# A nanobody against a Burkholderiaceae cupin

The nanobody covered a patch of helix, neighbouring strands and loops on its target, a quercetin dioxygenase-like cupin family protein from Burkholderiaceae. This surface combined prolines and aliphatic side chains with several charged residues. All structures and binding outcomes here came from computation, and none was measured.

Target sequence: MKSHFLDDETITDNAIHIPAIGLDLKVYIEPTATQGRATLIETYDAPGFGPPIHRHENETEVFHVLQGRYLFEVNGERKVVQAGETLTALVGTTHRFVNIDDETSRMLVLISPGFDATCFFSQLRDVMADGIPDPVTLARLGAKWHIEFLGPPLKVEQ

Starting nanobody: EVQLVESGGRLVRTGGSLRLSCAASGFFFGVIWMGWFRQAPGKEREVVAAIYIATDDVWHADFVKGRFTISRDNAKNTVYLQMNSLKPEDTAVYYCAAAKKLPTGEIELYWGQGTQVTVSS

Folding the sequences together gives this model.
Amino acid sequence: MKSHFLDDETITDNAIHIPAIGLDLKVYIEPTATQGRATLIETYDAPGFGPPIHRHENETEVFHVLQGRYLFEVNGERKVVQAGETLTALVGTTHRFVNIDDETSRMLVLISPGFDATCFFSQLRDVMADGIPDPVTLARLGAKWHIEFLGPPLKVEQ
Amino acid sequence: EVQLVESGGRLVRTGGSLRLSCAASGFFFGVIWMGWFRQAPGKEREVVAAIYIATDDVWHADFVKGRFTISRDNAKNTVYLQMNSLKPEDTAVYYCAAAKKLPTGEIELYWGQGTQVTVSS
């Protein structure tokens, strides 16, 4: 039986890099470690970057900001979330976010129930190799993972 | 079911402009985005531009950025493609499409019959 305590690991050992959305991430807790109950990741988001607008058919995501500031859009409502603050995107809610700081922002994301983030984000990296893909390509990936992609990344106003 | 009728395709000279229209009618439940595709002879159909119905956010393929603009008239359920600085390479049949999420979770594309755009030297 493996330890019940999480070992600290550097991002360079297990990082997944998706430049098209300015994302580096590390998967800390795989679904198998929680009997399918949860997944934990950390994201490093470049200034002005974030994911396409999407919703999970099956998962709730809890975002806890460790560093910097994000503008979140959840079901069309916008809110700034900064270090020490937490936001929940309940299953079925549409959301996107963007790093509104001048430096890399970081957050922990708890995903429940467990989600194979390593496989998903590796496939997302592949389809985003040349930028944000066309909506047909993105929708096909989304259908495989029960994620609806509903629009482009959030743009930051100057 | 959603029905799509394209119009506006014609012969234009290199450097010219053209506006395509797609009138949408029928049952719209579950439509996520509408867009334009094109198919040149001997080539596969490719996506040109899309507009997301819930947000009006747009996507354009790199080969048309700065030249083509997709837009929507919410009141008339009509989607437009403004095509500027046309090149012979833009010669194709242009199709309007709607992407609909089925109850099964699958995404299905619905197509118009197409409108021919020909760009002469």
């Amino acid at each position: 039986m493996k330890s019940h305590f999480l070992d600290d690991e550097t991002i360079t050992d297990n990082a997944i890099h998706i430049p098209a959305i300015g994302l580096d991430l590390k998967v800390y807790i795989e679904p198998t470690a929680t009997q399918g109950r949860a997944t934990l990741i950390e994201t490093y988001d470049a200034p002005g970057f974030g994911p396409p607008i999407h919703r999970h058919e099956n998962e709730t995501e809890v975002f806890h900001v460790l560093q910097g500031r994000y503008l979140f859009e959840v079901n069309g409502e916008r809110k700034v979330v900064q270090a020490g603050e937490t936001l929940t995107a309940l299953v079925g809610t549409t959301h996107r976010f963007v790093n509104i700081d001048d430096e890399t922002s970081r957050m922990l994301v708890l995903i429940s129930p467990g989600f194979d983030a390593t496989c998903f984000f590796s496939q997302l990296r592949d389809v985003m190799a040349d930028g944000i893909p066309d909506p047909v390509t993105l929708a096909r990936l989304g259908a495989k993972w029960h994620i609806e992609f509903l629009g482009p990344p959030l743009k930051v106003e100057q | 079911e959603v029905q799509l009728v394209e119009s506006g395709g014609r012969l234009v000279r290199t450097g010219g402009s053209l506006r395509l229209s797609c009138a949408a009618s029928g049952f719209f439940f579950g439509v996520i985005w509408m867009g334009w595709f094109r198919q040149a002879p001997g080539k596969e159909r490719e996506v040109v531009a899309a507009i997301y119905i819930a947000t009006d956010d747009v996507w354009h393929a790199d080969f048309v950025k700065g030249r083509f603009t997709i837009s929507r008239d919410n009141a008339k359920n009509t989607v437009y493609l403004q095509m500027n600085s046309l090149k012979p390479e833009d010669t194709a049949v242009y199709y309007c499409a709607a992407a609909k999420k089925l109850p099964t979770g699958e995404i299905e594309l619905y197509w118009g019959q197409g409108t021919q755009v020909t760009v002469s030297s």

Numbering runs sequentially along each chain, without an antibody scheme. Every mutation was in the nanobody, and each mutant was compared with its parent, the best design up to that point.

## CDR1 and the CDR2 contact with target Pro133 to Pro135

Trp59Lys replaced a CDR2 tryptophan that lay against target Pro133, Asp134 and Pro135 and hydrogen-bonded to the Pro133 backbone. The mutant scored far below the parent and could not be placed reliably on the target. A flexible, charged lysine was probably a poor substitute for a broad ring resting on prolines.

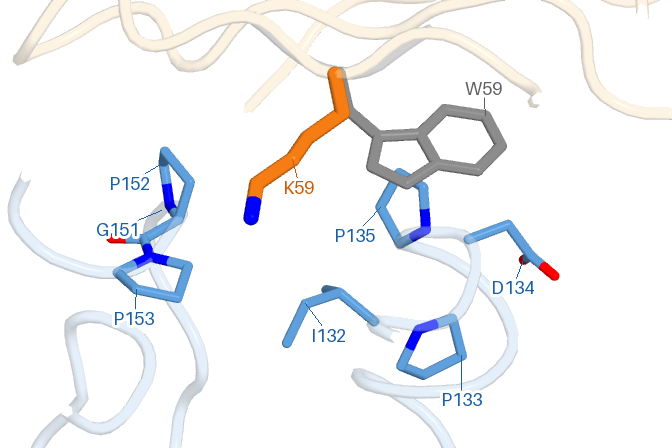
Trp59Lys is overlaid on the parent's pose near target Pro133, Asp134 and Pro135, with the old side chain gray, the new one orange and target residues blue. Dashes in these pictures mark polar contacts in a single prediction; a bond that most other predictions lack is treated as absent in the text.

Ile32Trp and Trp59Leu combined an aliphatic residue at that same site with a larger one in CDR1, where Ile32 had grazed target Leu150. Computed binding went down sharply, and the pose was uncertain. Losing Trp59 could explain both results, although Trp32 may have added to the cost.

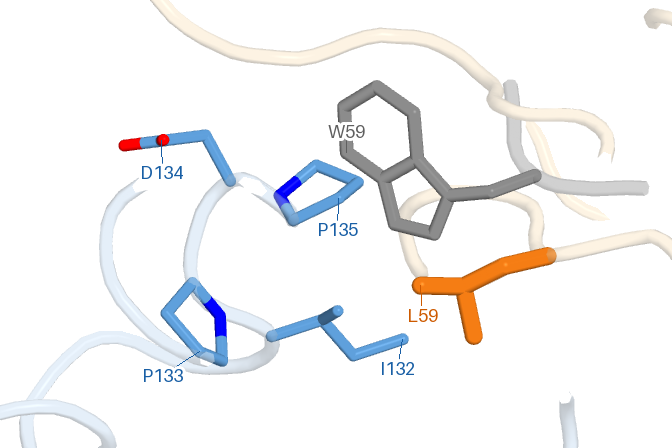
Trp59Leu is shown beside target Ile132, Pro133, Asp134 and Pro135.

Phe28Leu changed a CDR1 residue with no stable target contact. The score hardly moved, and the parent was retained. Leucine also stayed out of the interface, which likely explained the tolerance.

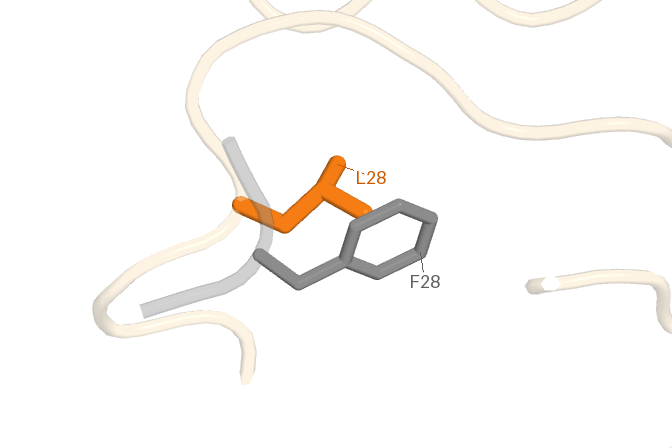
Phe28Leu is shown with no target residue close enough to draw.

## Around target Arg55

Ala54Glu added an acid in CDR2, where alanine had made no lasting contact. This mutant scored above the parent and took its place. Glu54 formed a salt bridge with target Arg55, and nanobody Lys101 no longer sat close to that arginine. The gain plausibly reflected both new attraction and less repulsion between positive charges.

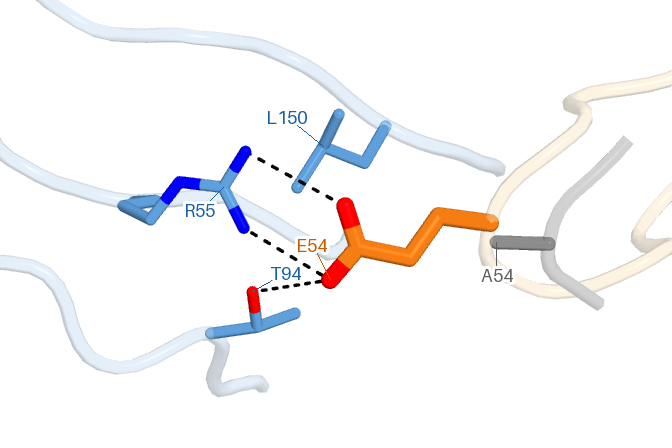
Ala54Glu is shown with target Arg55, Thr94 and Leu150.

Phe29Gly and Glu54Val removed a CDR1 ring that had no regular target partner and the acid paired with target Arg55. Together they were expected to reduce affinity. Neither new residue engaged the target consistently. The lost salt bridge was a likely cause, though glycine may also have loosened CDR1.

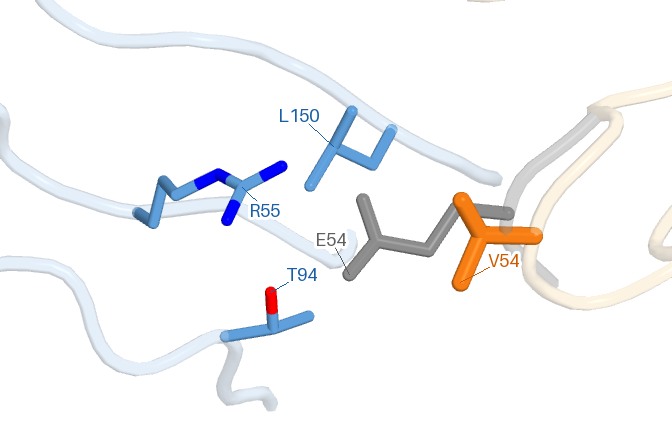
Glu54Val is shown with target Arg55, Thr94 and Leu150.

## The target helix at Pro135 and Val136

Trp33Tyr altered a CDR1 ring resting on target Pro135 and Val136, while the accompanying Lys101Ile removed a CDR3 charge paired with target Glu57 and Glu148. The mutant was inferior by the score. No dependable pose emerged. Giving up the salt bridges probably mattered, but that effect could not be separated from the ring change.

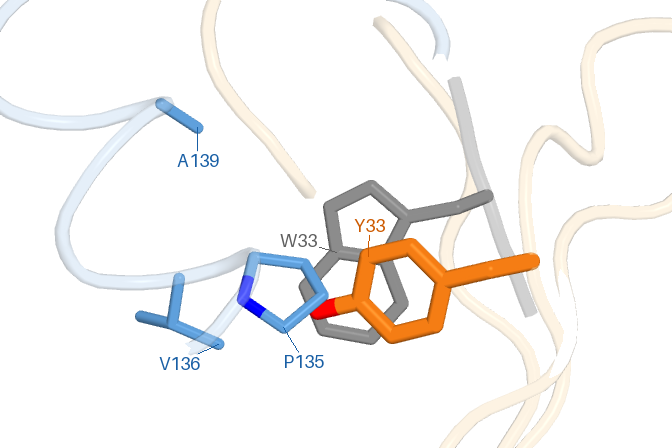
Trp33Tyr is shown against target Pro135, Val136 and Ala139.

Ala50Phe enlarged a CDR2 residue that had just brushed target Pro135. Computed binding fell steeply, leaving the nanobody's placement unresolved. The light contact of alanine apparently did not mean there was room for a phenyl ring.

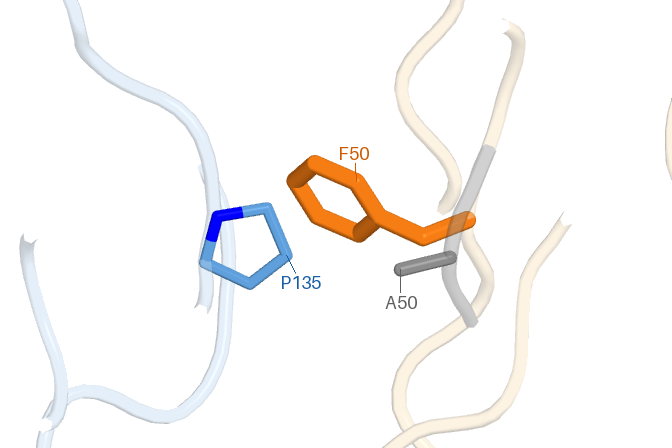
Ala50Phe is shown next to target Pro135.

Ala50Phe was then paired with Asp57Trp, which replaced a CDR2 acid that bridged to target Arg96 and touched Pro152. This mutant scored far below the parent and had no trustworthy pose. Since Phe50 alone had caused a large drop, the result said little about Trp57.

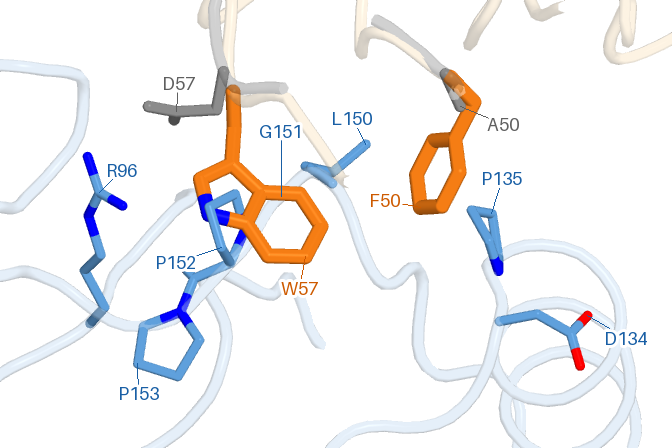
Asp57Trp and Ala50Phe are overlaid on the parent's pose near target Arg96, Pro135 and Pro152.

## Between the helix and the target strands

Tyr52Val shortened a CDR2 residue that lay over target Leu150 and Gly151. The mutation was expected to reduce affinity greatly, and no clear binding mode was found. A short, branched valine probably could not cover the surface that the flat ring had spanned.

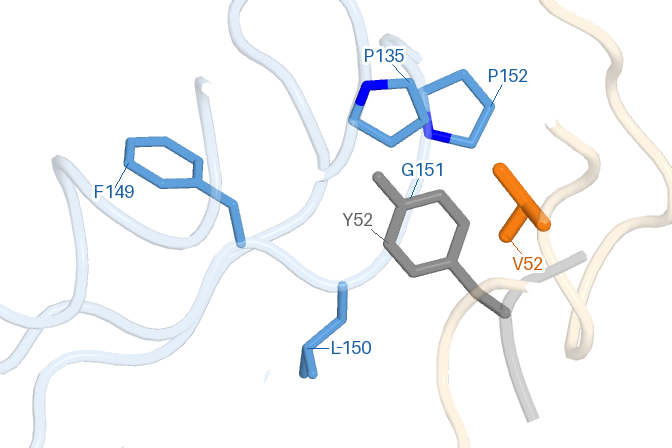
Tyr52Val is shown with target Pro135, Leu150 and Gly151.

Asp57Glu added one methylene to the nanobody acid that met target Arg96 and Pro152. Computed binding went up by a large margin, making this the new parent. Glutamate kept both partners and reached target Ile53. Nanobody Thr55 also gained packing against target Ile53 and Leu150, as did nanobody Ile107 against target Ala143. The extra length may have preserved the salt bridge while letting the surrounding interface settle more closely.

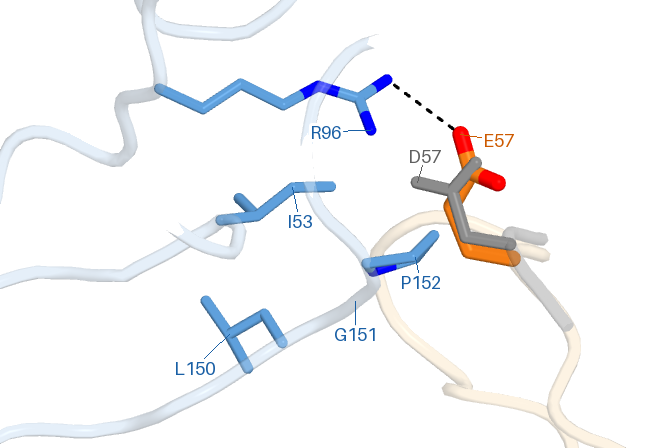
Asp57Glu is shown among target Ile53, Arg96 and Pro152.

Ile32Leu and Trp33Phe came together in CDR1, where Ile32 had skimmed target Phe149 and Leu150, and Trp33 had covered Pro135 and Val136. The pair was superior by the score and was carried forward. Leu32 lightly touched target Glu148, Phe33 kept the helix contacts, and nanobody Tyr52 gained contact with target Pro135. The smaller ring may have allowed a closer fit, but neither mutation was tested alone.

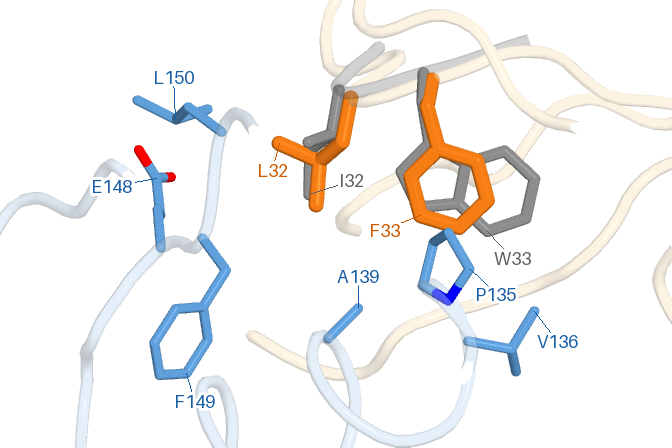
Trp33Phe and Ile32Leu are shown with target Pro135, Val136, Glu148 and Leu150.

Glu54Leu and Thr55Leu replaced two polar CDR2 residues. Glu54 had paired with target Arg55, while Thr55 had touched target Ile53 and Leu150 and hydrogen-bonded to the Leu150 backbone. Computed binding went down. Leu54 met target Leu150 and Leu55 met target Ile53, but both polar interactions disappeared, and nanobody Glu57 lost its contact with Ile53. Hydrophobic packing apparently did not repay those losses.

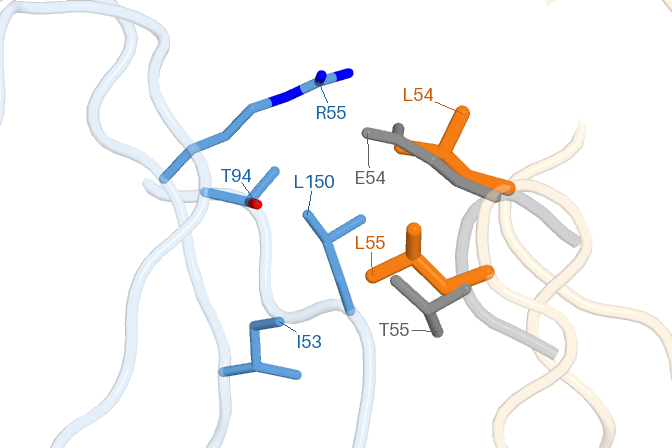
Thr55Leu and Glu54Leu are shown with target Ile53, Arg55 and Leu150.

Tyr52Phe removed the hydroxyl from the ring contacting target Pro135, Leu150 and Gly151. It scored about level with the parent and was not adopted. Phenylalanine kept those contacts, and nanobody Lys101 gained packing against target Glu148. The ring therefore seemed to matter more than its hydroxyl.

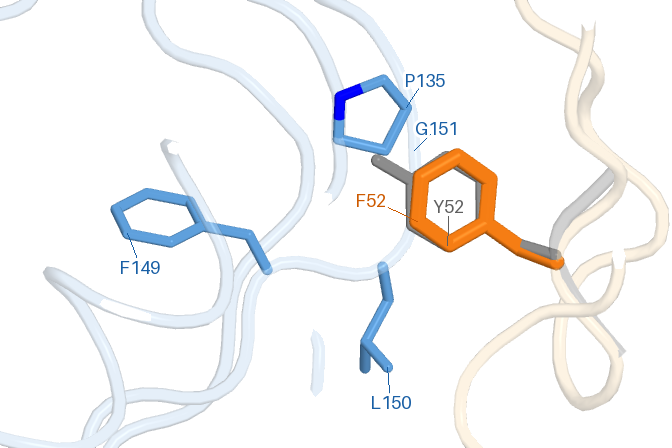
Tyr52Phe is shown against target Pro135, Leu150 and Gly151.

Tyr52Asp exchanged that same ring for an acid, and Glu57Met replaced the nanobody glutamate that bridged to target Arg96 and lay along Ile53, Gly151 and Pro152. The double mutant was far inferior by the score, with no reliable pose. Losing aromatic packing and a salt bridge at once could account for this, though their shares were unknown.

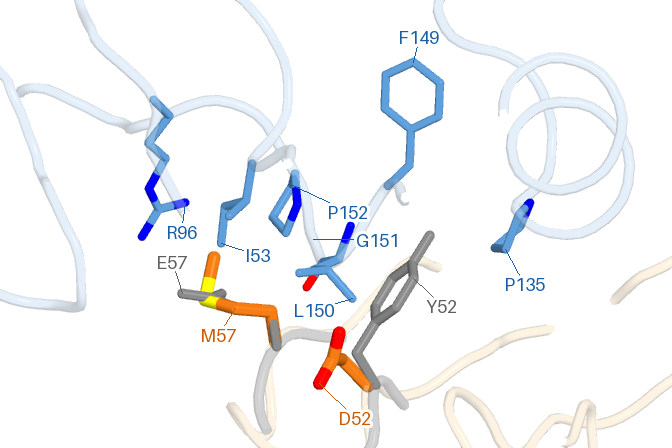
Glu57Met and Tyr52Asp are overlaid on the parent's pose near target Ile53, Arg96, Pro135 and Leu150.

## Along CDR2 and CDR3

Glu54Asp shortened the partner of target Arg55, and Leu109Gly removed a CDR3 side chain resting on target Val136. The combination scored below the parent. Asp54 kept the salt bridge, whereas Gly109 made no stable contact. Nanobody Ile107 lost its packing against target Arg140, while nanobody Tyr52 gained contact with target Phe149. Poorer coverage of the helix was a plausible cause, although the shorter acid could also have contributed.

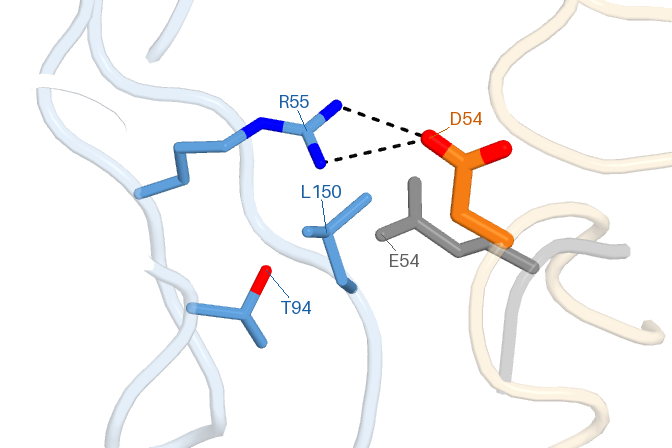
Glu54Asp is shown with target Arg55, Thr94 and Leu150.

Tyr52His put a smaller, more polar ring where tyrosine had touched target Pro135, Leu150 and Gly151. It was expected to reduce affinity. Histidine retained Leu150 and Gly151 but missed Pro135, and nanobody Thr55 stopped packing against target Leu150. Together with the valine and phenylalanine results, this suggested a preference for a larger, mostly nonpolar ring.

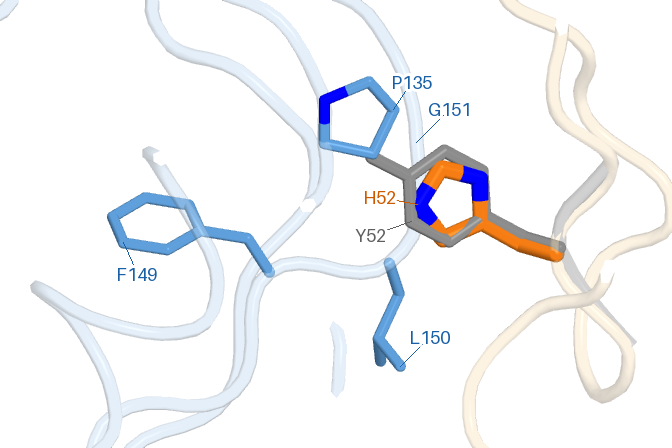
Tyr52His is shown beside target Pro135, Leu150 and Gly151.

Asp56Arg reversed the charge of a CDR2 residue with no persistent target contact. Computed binding was essentially unchanged, so the parent stayed. Arg56 found no steady partner either, which probably explained the tolerance, although nanobody Lys101 gained packing against target Glu148.

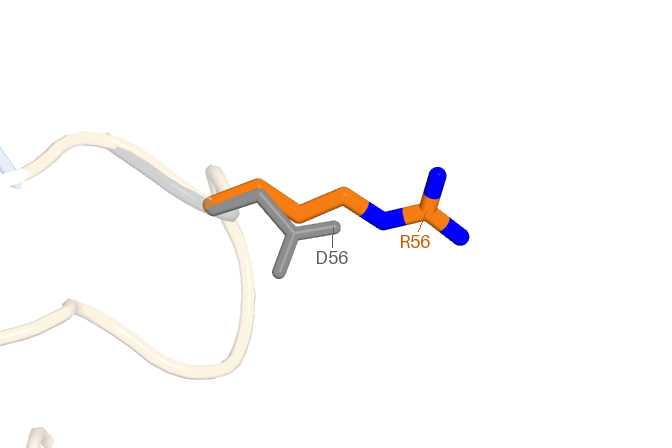
Asp56Arg is shown with no target residue near enough to draw.

## The whole interface

The best design carried Ile32Leu, Trp33Phe, Ala54Glu and Asp57Glu. It scored far above the starting nanobody, and its interface was predicted with confidence.

Final nanobody: EVQLVESGGRLVRTGGSLRLSCAASGFFFGVLFMGWFRQAPGKEREVVAAIYIETDEVWHADFVKGRFTISRDNAKNTVYLQMNSLKPEDTAVYYCAAAKKLPTGEIELYWGQGTQVTVSS

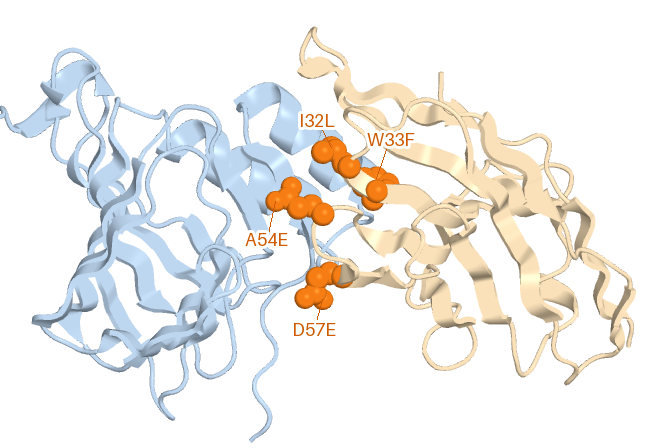
The final complex is shown with the target pale blue, the nanobody pale orange and side chains that differ from the start as orange spheres.

The predictions favored nonpolar cover over the target's helix and the loop leading into it. Nanobody Trp59 lay on target Asp134 and Pro135, nanobody Phe33 covered target Pro135 and Val136, and position 50 stayed small. Framework Phe37 and Val47 and CDR3 Ile107 and Leu109 completed this surface, though none of those four was tested alone. At nanobody position 52, tyrosine and phenylalanine served about equally in spanning target Pro135, Leu150 and Gly151.

Around that core, the predictions favored complementary charges with enough reach: glutamate at nanobody position 54 for target Arg55, and glutamate over aspartate at position 57 for target Arg96. The best design also kept Lys101 opposite target Glu57 and Glu148, and Thr55 bonded to the target Leu150 backbone. Nanobody positions 28 and 56 tolerated the substitutions tried. The predictions argued against bulk at position 50, smaller or charged replacements for the rings at 52 and 59, and combinations that traded salt bridges for hydrophobic side chains.